The site on this target, a DUF2141 domain-containing protein from a Thermoanaerobaculia bacterium, poses a mixed chemical problem. Nonpolar side chains lie among polar groups, and an aspartate and an arginine share one short loop. A binder must cover the greasy parts while accommodating both charges.

Target sequence: MHTRLLTLSLVVGLAVSACDGSTPTQPTSSSIVLQKATVSVAGTVVNGTTVSRDHETGASTRFEAHLVDLAGRPALGHTARIDYMRPNGHGSMMNGGRMTLYDDGTHGDRMANDGIYCFEDFGGEYGCHGANAPMGRHDYDFFGMDHSNGETNHMLVTVTVG

Starting antibody Fv: VH: QVQLVQSGAEVKKPGASVKVSCRASGYNFKYYPMHWVRQAPGQGLEWMGWSLAYNGATNYTQKFQGRVTLTTDTSINTAYMELSRLRPDDTAVYYCARLVVVIWDDNDEGPWGQGTLVTVSS VL: QSVLTQPPSASGSPGQSVTISCTGTSNNIGNYNYVSWYQHHPGKAPKLMIYEVSKRLSGVPDRFSGSKSGNTASLTVSGLQAEDEADYYCNSVDDNEKFVFGGGTKLTVL

This is the structural model for those sequences.
């Protein structure tokens, strides 16, 4: 059985095409907001820049997402994620993946429960910018999830390994 | 550089409405609430409400519920405050501002607009 | 009306320390650490000085400090200088995502 992501959402659209112009449903919005997303190397934010492969230092790559409630207070106890795309070293082919960011004092998080969700890659040679990192554009699509699995806005951060 | 630039002073009669604009630049306007705060002569700062452009959410002080409308236009990074059924005691300087809760960025200073004087007189 | 209570005035001589209090409830100060302090000189827009109870905005002199105990936040200005003469407002966020200002304190340098 082939599961189609119909986003059948559209199915919804059948009646609307004939409607008097009224909106058929009110969109569900997340109770939290992603206000800032960063990729850092050795403590320096590298969003939108080109970084060199690290042949010597083993400097980590740090990913941070800052989640807040609608008033701007840190949003605690949620989930933050990155859907990423990287070159695979074979022409224009790209590999995708997902990483989870944590606000529990683990995975490089400096302070639990401050609304900064992080993941730190200490990967050395094979890390995000290590000596064997794929050359080219890396896309990191950050977002958070509220407790009803509603997604926040997304923020795309690009870093080019050159 | 973060800036909030407001529309100019207004003179209104009681019963009218006023709409003050606030154009933002230098930050991600859509994802931070825009606040409106006023100061009547001889009075302190009074919070009126906030709007969030991302999802259209608003929050108003009960005092202004039903008279204030906060809107945004993300295509020009502009927030608006409309106050209806004006009274002489609505005479005040009206500010747009980003009221700080936490700071994530060294350049985030929590800017205020320059203020807009609204005078309501018969 | 959730009003943060500040003294209407405070004063000190140059070089002295002055503390301005801001008292609320558990719903706007006691349970939260999001008190901010604004300096307001007549004819200018308010200026953020302190956020998150005790953090100074970049460029604010270190003679300005903030603290909180229970439902009361405090702004202390040490080494008082003539340019510190202004109105000072505390601000916080409550349980309902509403913001509230204190009534303001006029600080006079004698």
């Amino acid at each position: 059985m082939h599961t189609r992501l119909l986003t059948l959402s559209l199915v919804v659209g059948l009646a609307v095409s004939a409607c008097d112009g009224s909106t058929p449903t009110q969109p569900t919005s997340s109770s939290i907001v992603l206000q800032k997303a960063t990729v850092s190397v050795a403590g320096t934010v590298v969003n939108g820049t080109t970084v060199s492969r690290d042949h010597e230092t083993g400097a980590s790559t740090r990913f941070e997402a800052h989640l807040v409630d609608l008033a701007g207070r840190p949003a605690l106890g949620h989930t933050a994620r990155i859907d990423y795309m990287r070159p695979n070293g074979h022409g224009s082919m790209m590999n995708g993946g997902r990483m989870t960011l944590y606000d529990d004092g683990t995975h490089g998080d400096r302070m639990a429960n401050d609304g900064i969700y992080c993941f730190e890659d200490f990967g050395g040679e094979y890390g995000c910018h290590g000596a064997n990192a794929p050359m080219g554009r890396h896309d990191y699509d950050f977002f958070g999830m509220d407790h009803s699995n509603g997604e926040t806005n997304h923020m795309l951060v690009t870093v080019t390994v050159g | 550089q973060v800036q909030l630039v407001q529309s100019g002073a207004e003179v209104k009669k009681p019963g009218a409405s006023v709409k003050v604009s606030c154009r933002a630049s230098g930050y991600n306007f859509k994802y931070y609430p825009m606040h409106w705060v006023r100061q009547a002569p001889g009075q302190g700062l009074e919070w009126m409400g906030w709007s969030l452009a991302y999802n259209g959410a608003t929050n108003y002080t009960q005092k202004f519920q039903g008279r204030v409308t906060l809107t945004t236009d993300t295509s020009i990074n502009t927030a608006y405050m409309e106050l209806s059924r004006l009274r002489p005691d609505d005479t005040a300087v009206y500010y747009c501002a980003r009221l700080v809760v936490v700071i994530w960025d060294d350049n985030d200073e929590g800017p205020w607009g320059q203020g807009t004087l609204v005078t309501v007189s018969s | 009306q959730s009003v943060l209570t500040q003294p209407p005035s405070a004063s000190g001589s140059p070089g002295q320390s002055v503390t301005i209090s801001c008292t609320g409830t558990s719903n706007n100060i006691g349970n939260y650490n999001y008190v901010s302090w604004y300096q307001h000189h007549p004819g200018k827009a308010p200026k953020l000085m302190i956020y998150e109870v005790s953090k100074r905005l970049s460029g604010v002199p270190d003679r300005f400090s903030g603290s909180k105990s229970g439902n009361t936040a405090s702004l202390t200005v040490s080494g008082l200088q003539a340019e510190d003469e202004a109105d000072y407002y505390c601000n916080s966020v409550d349980d309902n995502e509403k913001f509230v200002f204190g009534g303001g304190t006029k600080l006079t340098v004698l």

Numbering is sequential along each chain, and binder residues are marked VH or VL. All structures and outcomes here are computed predictions, untested by experiment. Each variant is compared with the parent, the best design up to that point.

## Variant 1: VH Leu52 to Ile

Might VH Leu52 to Ile, in CDR-H2, be expected to bind the target more poorly?

Result: No; it should bind better. Both isomers rest against target Leu70, but VH Trp50 now also reaches target Ala71, and VH Tyr54 meets target Ile32 and hydrogen-bonds to its backbone. Branching nearer the main chain may help seat these neighbours. This variant becomes the parent.

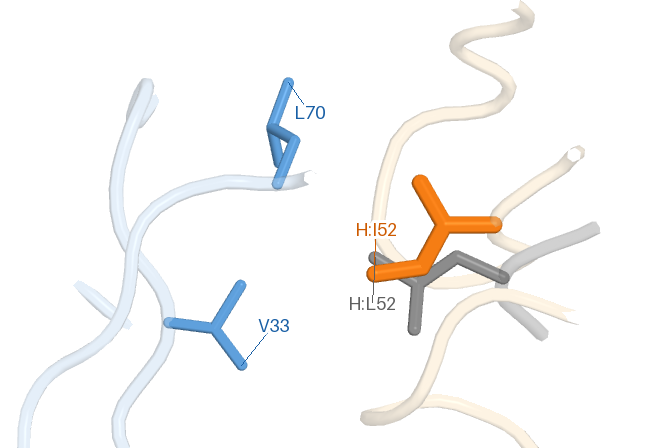
VH Leu52 to Ile near target Val33 and Leu70, with the old side chain gray, the new one orange and target residues blue. Here and below, any dashes link polar atoms that lie close in one sampled model; the text follows the consensus of the predictions, so the two can differ.

## Variant 2: VH Asp106 to Tyr

Predict the consequence of VH Asp106 to Tyr, in CDR-H3, for target engagement.

Result: Probably no change. Neither side chain makes lasting contact with the target, which likely explains why trading a charge for a ring matters so little. The parent stays.

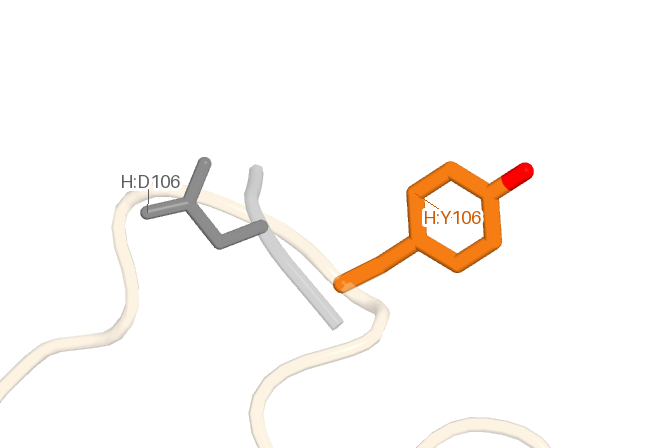
VH Asp106 to Tyr, with the old binder laid onto the new pose and no target residue near enough to draw.

## Variant 3: VH Trp50 to Tyr

A replacement must be at least as good as the parent. Does VH Trp50 to Tyr, in CDR-H2, clear that bar?

Result: No, it is predicted to fall far short. Tryptophan covers target Leu70 and Ala71, whereas tyrosine only grazes them. VH Trp104 also loses its backbone hydrogen bond to target Lys36. The smaller ring seems unable to span this nonpolar patch, and tryptophan is kept.

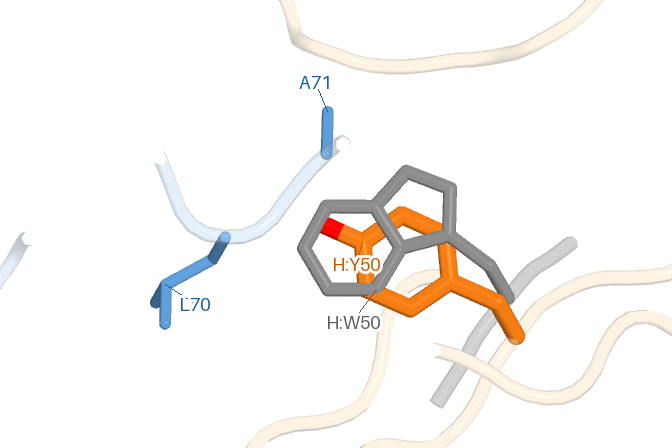
VH Trp50 to Tyr beside target Leu70 and Ala71.

## Variant 4: VH Tyr32 to Phe

Judge VH Tyr32 to Phe, in CDR-H1: does predicted binding drop?

Result: No, it holds steady. Either ring lies against target Gln35, so the hydroxyl appears dispensable. With nothing gained, the parent stands.

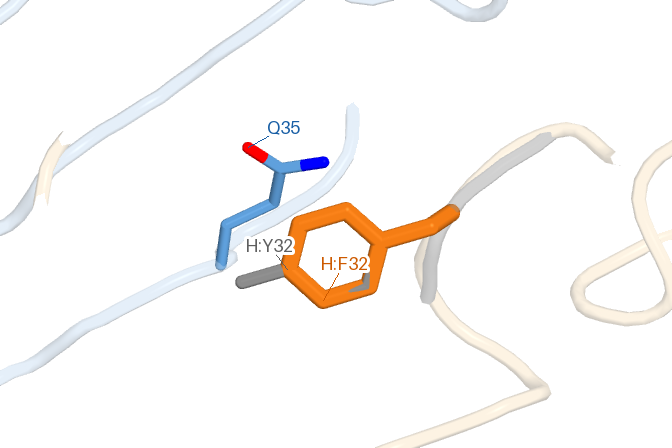
VH Tyr32 to Phe beside target Gln35, with the old binder laid onto the new pose.

## Variant 5: VL Tyr32 to Gly

Should VL Tyr32 to Gly, in CDR-L1, be expected to weaken binding?

Result: Yes, poorer binding is expected. Tyrosine just brushes target Arg73, and glycine has no persistent contact. So light a touch hardly explains the loss; glycine may also loosen the loop. The mutation is dropped.

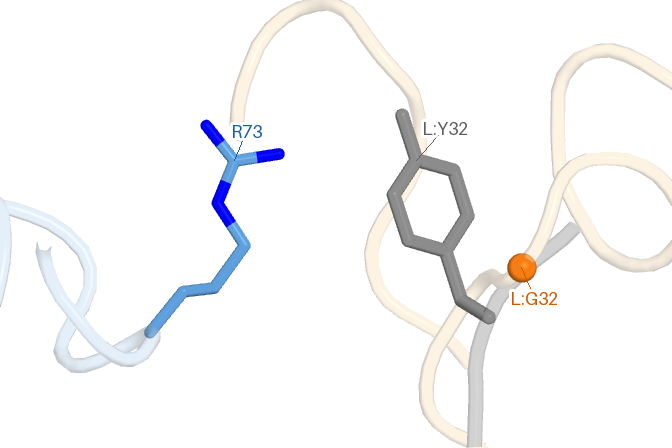
VL Tyr32 to Gly near target Arg73.

## Variant 6: VH Tyr31 to Phe

What does VH Tyr31 to Phe, in CDR-H1, predict for target engagement?

Result: Probably no change. Phenylalanine keeps the contacts with target Val33, Asn153 and Met155, and the backbone hydrogen bond to target Gln35. The ring, more than its hydroxyl, seems to do the work. The parent is unchanged.

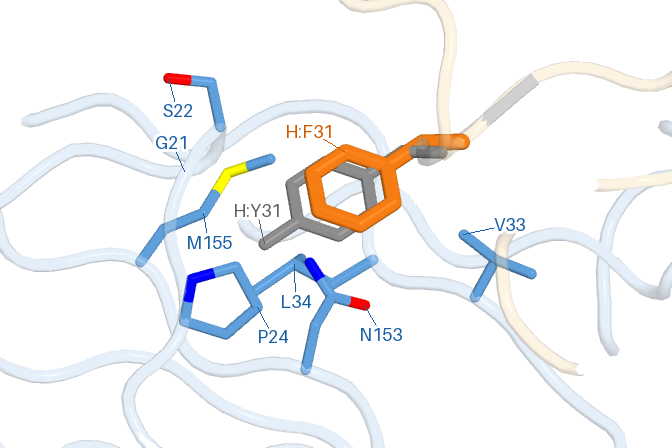
VH Tyr31 to Phe among target residues including Val33, Asn153 and Met155.

## Variant 7: VL Glu97 to Tyr

Does VL Glu97 to Tyr, in CDR-L3, at least match the parent?

Result: Yes, and it is predicted to surpass it. Glutamate touches target Ala71 and forms a salt bridge with target Arg73, but sits near the like charge of target Asp69. Tyrosine lies against Ala71 and Arg73 without that repulsion, which plausibly outweighs the lost bridge.

Elsewhere, VH Tyr54 gains contact with target Pro27, and VH Tyr54 and VH Asn55 hydrogen-bond to the backbone of target Ser29 and Ser30, respectively. This variant, which also carries VH Ile52, becomes the parent.

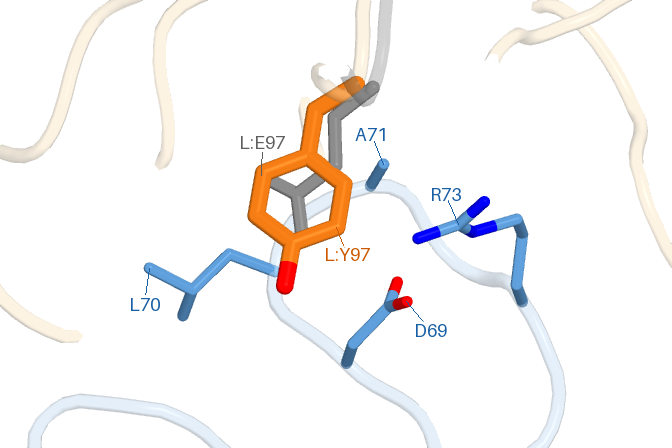
VL Glu97 to Tyr beside target Asp69, Leu70, Ala71 and Arg73.

## Variant 8: VH Trp50 to Tyr

Judge VH Trp50 to Tyr on this new parent: does modelled binding drop?

Result: Yes, steeply. Tyrosine again only skims target Leu70 and Ala71. VH Pro33 loses target Ala71, and VH Tyr54 loses its contact with target Ile32 and its bond to target Ser29. A new salt bridge from VH Asp105 to target Lys36 does not compensate. Tryptophan stays, its breadth apparently needed in both backgrounds.

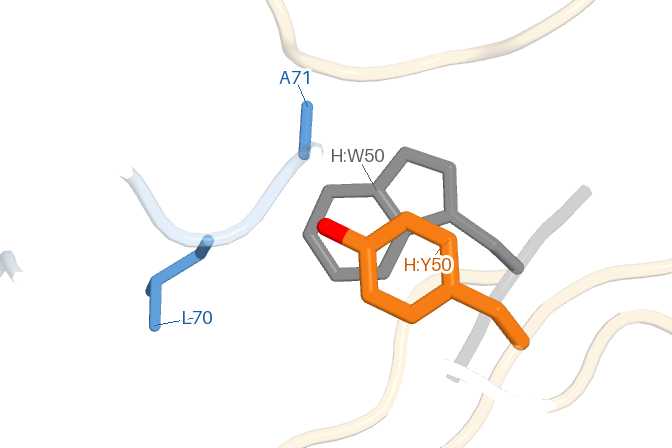
VH Trp50 to Tyr next to target Leu70 and Ala71.

## Variant 9: VH Tyr32 to Asn

Might VH Tyr32 to Asn be expected to bind more poorly?

Result: Yes, much poorer binding is expected. Asparagine replaces ring contact with a hydrogen bond to target Gln35. VL Tyr97 gains contact with target Asp69, but VH Tyr54 and VH Asn55 lose their hold on target Pro27, Ser29 and Ser30. Since phenylalanine is tolerated here, aromatic bulk seems worth more than a polar bond. The parent stays.

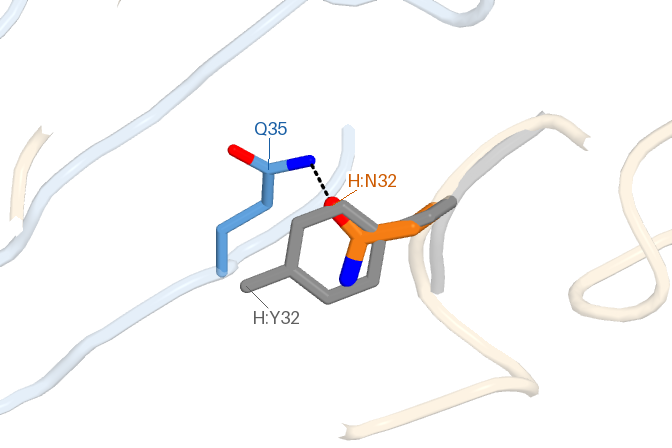
VH Tyr32 to Asn beside target Gln35.

## Variant 10: VL Tyr97 to Trp

Predict how VL Tyr97 to Trp affects target engagement.

Result: Probably weaker engagement. Both rings meet target Ala71 and Arg73. VH Asp105 gains a salt bridge to target Lys36, while VH Tyr54 loses its bond to target Ser29. The larger ring may shift the fit, though its own contacts do not explain the decline. Tyrosine is kept.

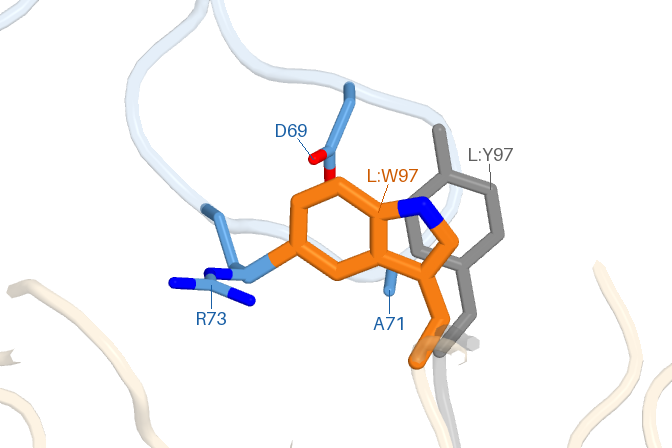
VL Tyr97 to Trp near target Asp69, Ala71 and Arg73.

## Variant 11: VL Tyr97 to Lys

The bar is to equal the parent. Does VL Tyr97 to Lys clear it?

Result: Yes, it is predicted to match it. Lysine keeps target Ala71 and reaches target Asp69, but brings a positive charge near target Arg73, and VL Phe99 loses its contact with Ala71. Gains and costs may cancel. A ring thus seems optional here, and shedding glutamate's negative charge may be what counts. The parent stands.

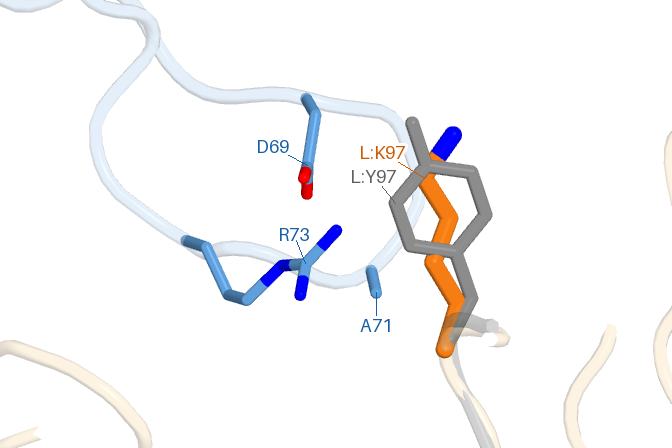
VL Tyr97 to Lys near target Asp69, Ala71 and Arg73.

## Variant 12: VH Tyr31 to Arg

Judge VH Tyr31 to Arg: does predicted binding drop?

Result: Yes, sharply. The variant cannot be placed reliably on the target, so its contacts are unknown. A flexible, charged side chain presumably suits target Val33 and Met155 poorly, whereas either ring tried covers them. The mutation is discarded.

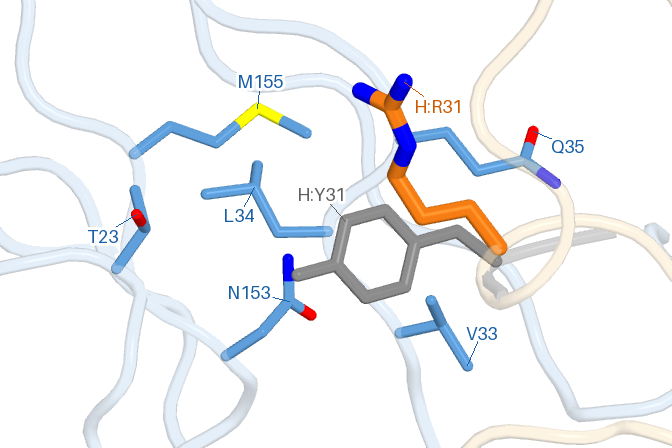
VH Tyr31 to Arg, laid onto the earlier design's pose, near target residues including Val33, Gln35, Asn153 and Met155.

## Variant 13: VH Val101 to Glu

Would VH Val101 to Glu, in CDR-H3, be expected to bind more poorly?

Result: Yes, far poorer binding is expected. Valine nestles against target Gly72 and Arg73, while the glutamate variant yields no trustworthy binding arrangement. Pairing with arginine might look attractive, but this spot may be too snug for a longer, charged group. Valine remains.

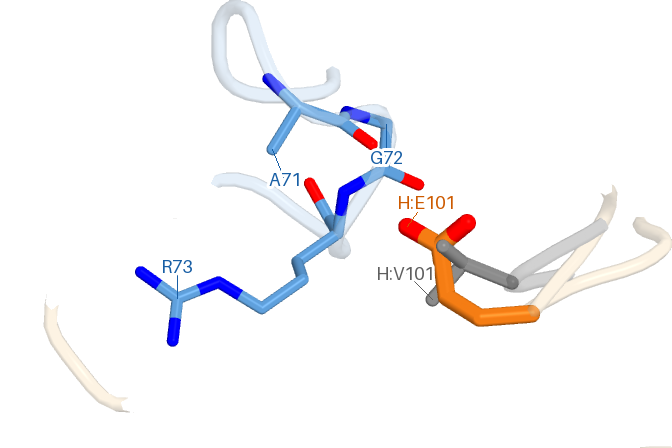
VH Val101 to Glu, laid onto the earlier design's pose, beside target Ala71, Gly72 and Arg73.

## Variant 14: VL Asp94 to Asn

Predict the effect of VL Asp94 to Asn, in CDR-L3, on target engagement.

Result: Probably no change. Both residues make a backbone hydrogen bond to target Arg73, which presumably needs no side-chain charge. The parent is retained.

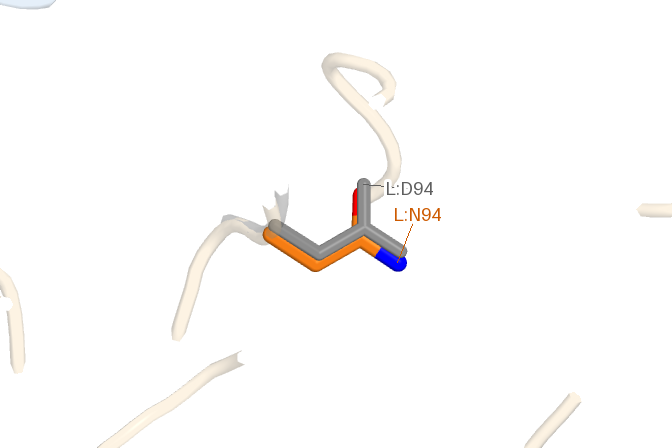
VL Asp94 to Asn, with no target residue close enough to draw.

## What the target wants

The best design is variant 7, combining VH Leu52 to Ile with VL Glu97 to Tyr. It is predicted to bind far better than the start, with moderate confidence in the modelled interface.

Final design: VH: QVQLVQSGAEVKKPGASVKVSCRASGYNFKYYPMHWVRQAPGQGLEWMGWSIAYNGATNYTQKFQGRVTLTTDTSINTAYMELSRLRPDDTAVYYCARLVVVIWDDNDEGPWGQGTLVTVSS VL: QSVLTQPPSASGSPGQSVTISCTGTSNNIGNYNYVSWYQHHPGKAPKLMIYEVSKRLSGVPDRFSGSKSGNTASLTVSGLQAEDEADYYCNSVDDNYKFVFGGGTKLTVL

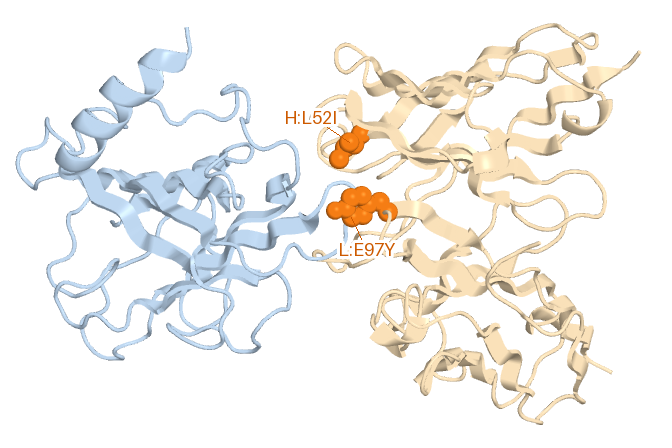
The final complex, with the target pale blue, the binder pale orange and side chains that differ from the start as orange spheres.

The predictions favor nonpolar cover for target Leu70 and Ala71, with tryptophan at VH 50 and isoleucine at VH 52, and a compact valine at VH 101 against target Gly72 and Arg73. They favor tyrosine or phenylalanine at VH 31 and VH 32, facing target Val33, Met155 and Gln35, and tyrosine or lysine at VL 97, near target Asp69 and Arg73. VH Tyr54 and VH Trp104 also make broad modelled contacts, though neither is varied.

VH 106 and VL 94 tolerate the changes tried. The predictions disfavor shrinking VH Trp50, replacing the CDR-H1 rings with arginine or asparagine, putting glutamate at VH 101, stripping VL Tyr32 to glycine, and placing glutamate or tryptophan at VL 97.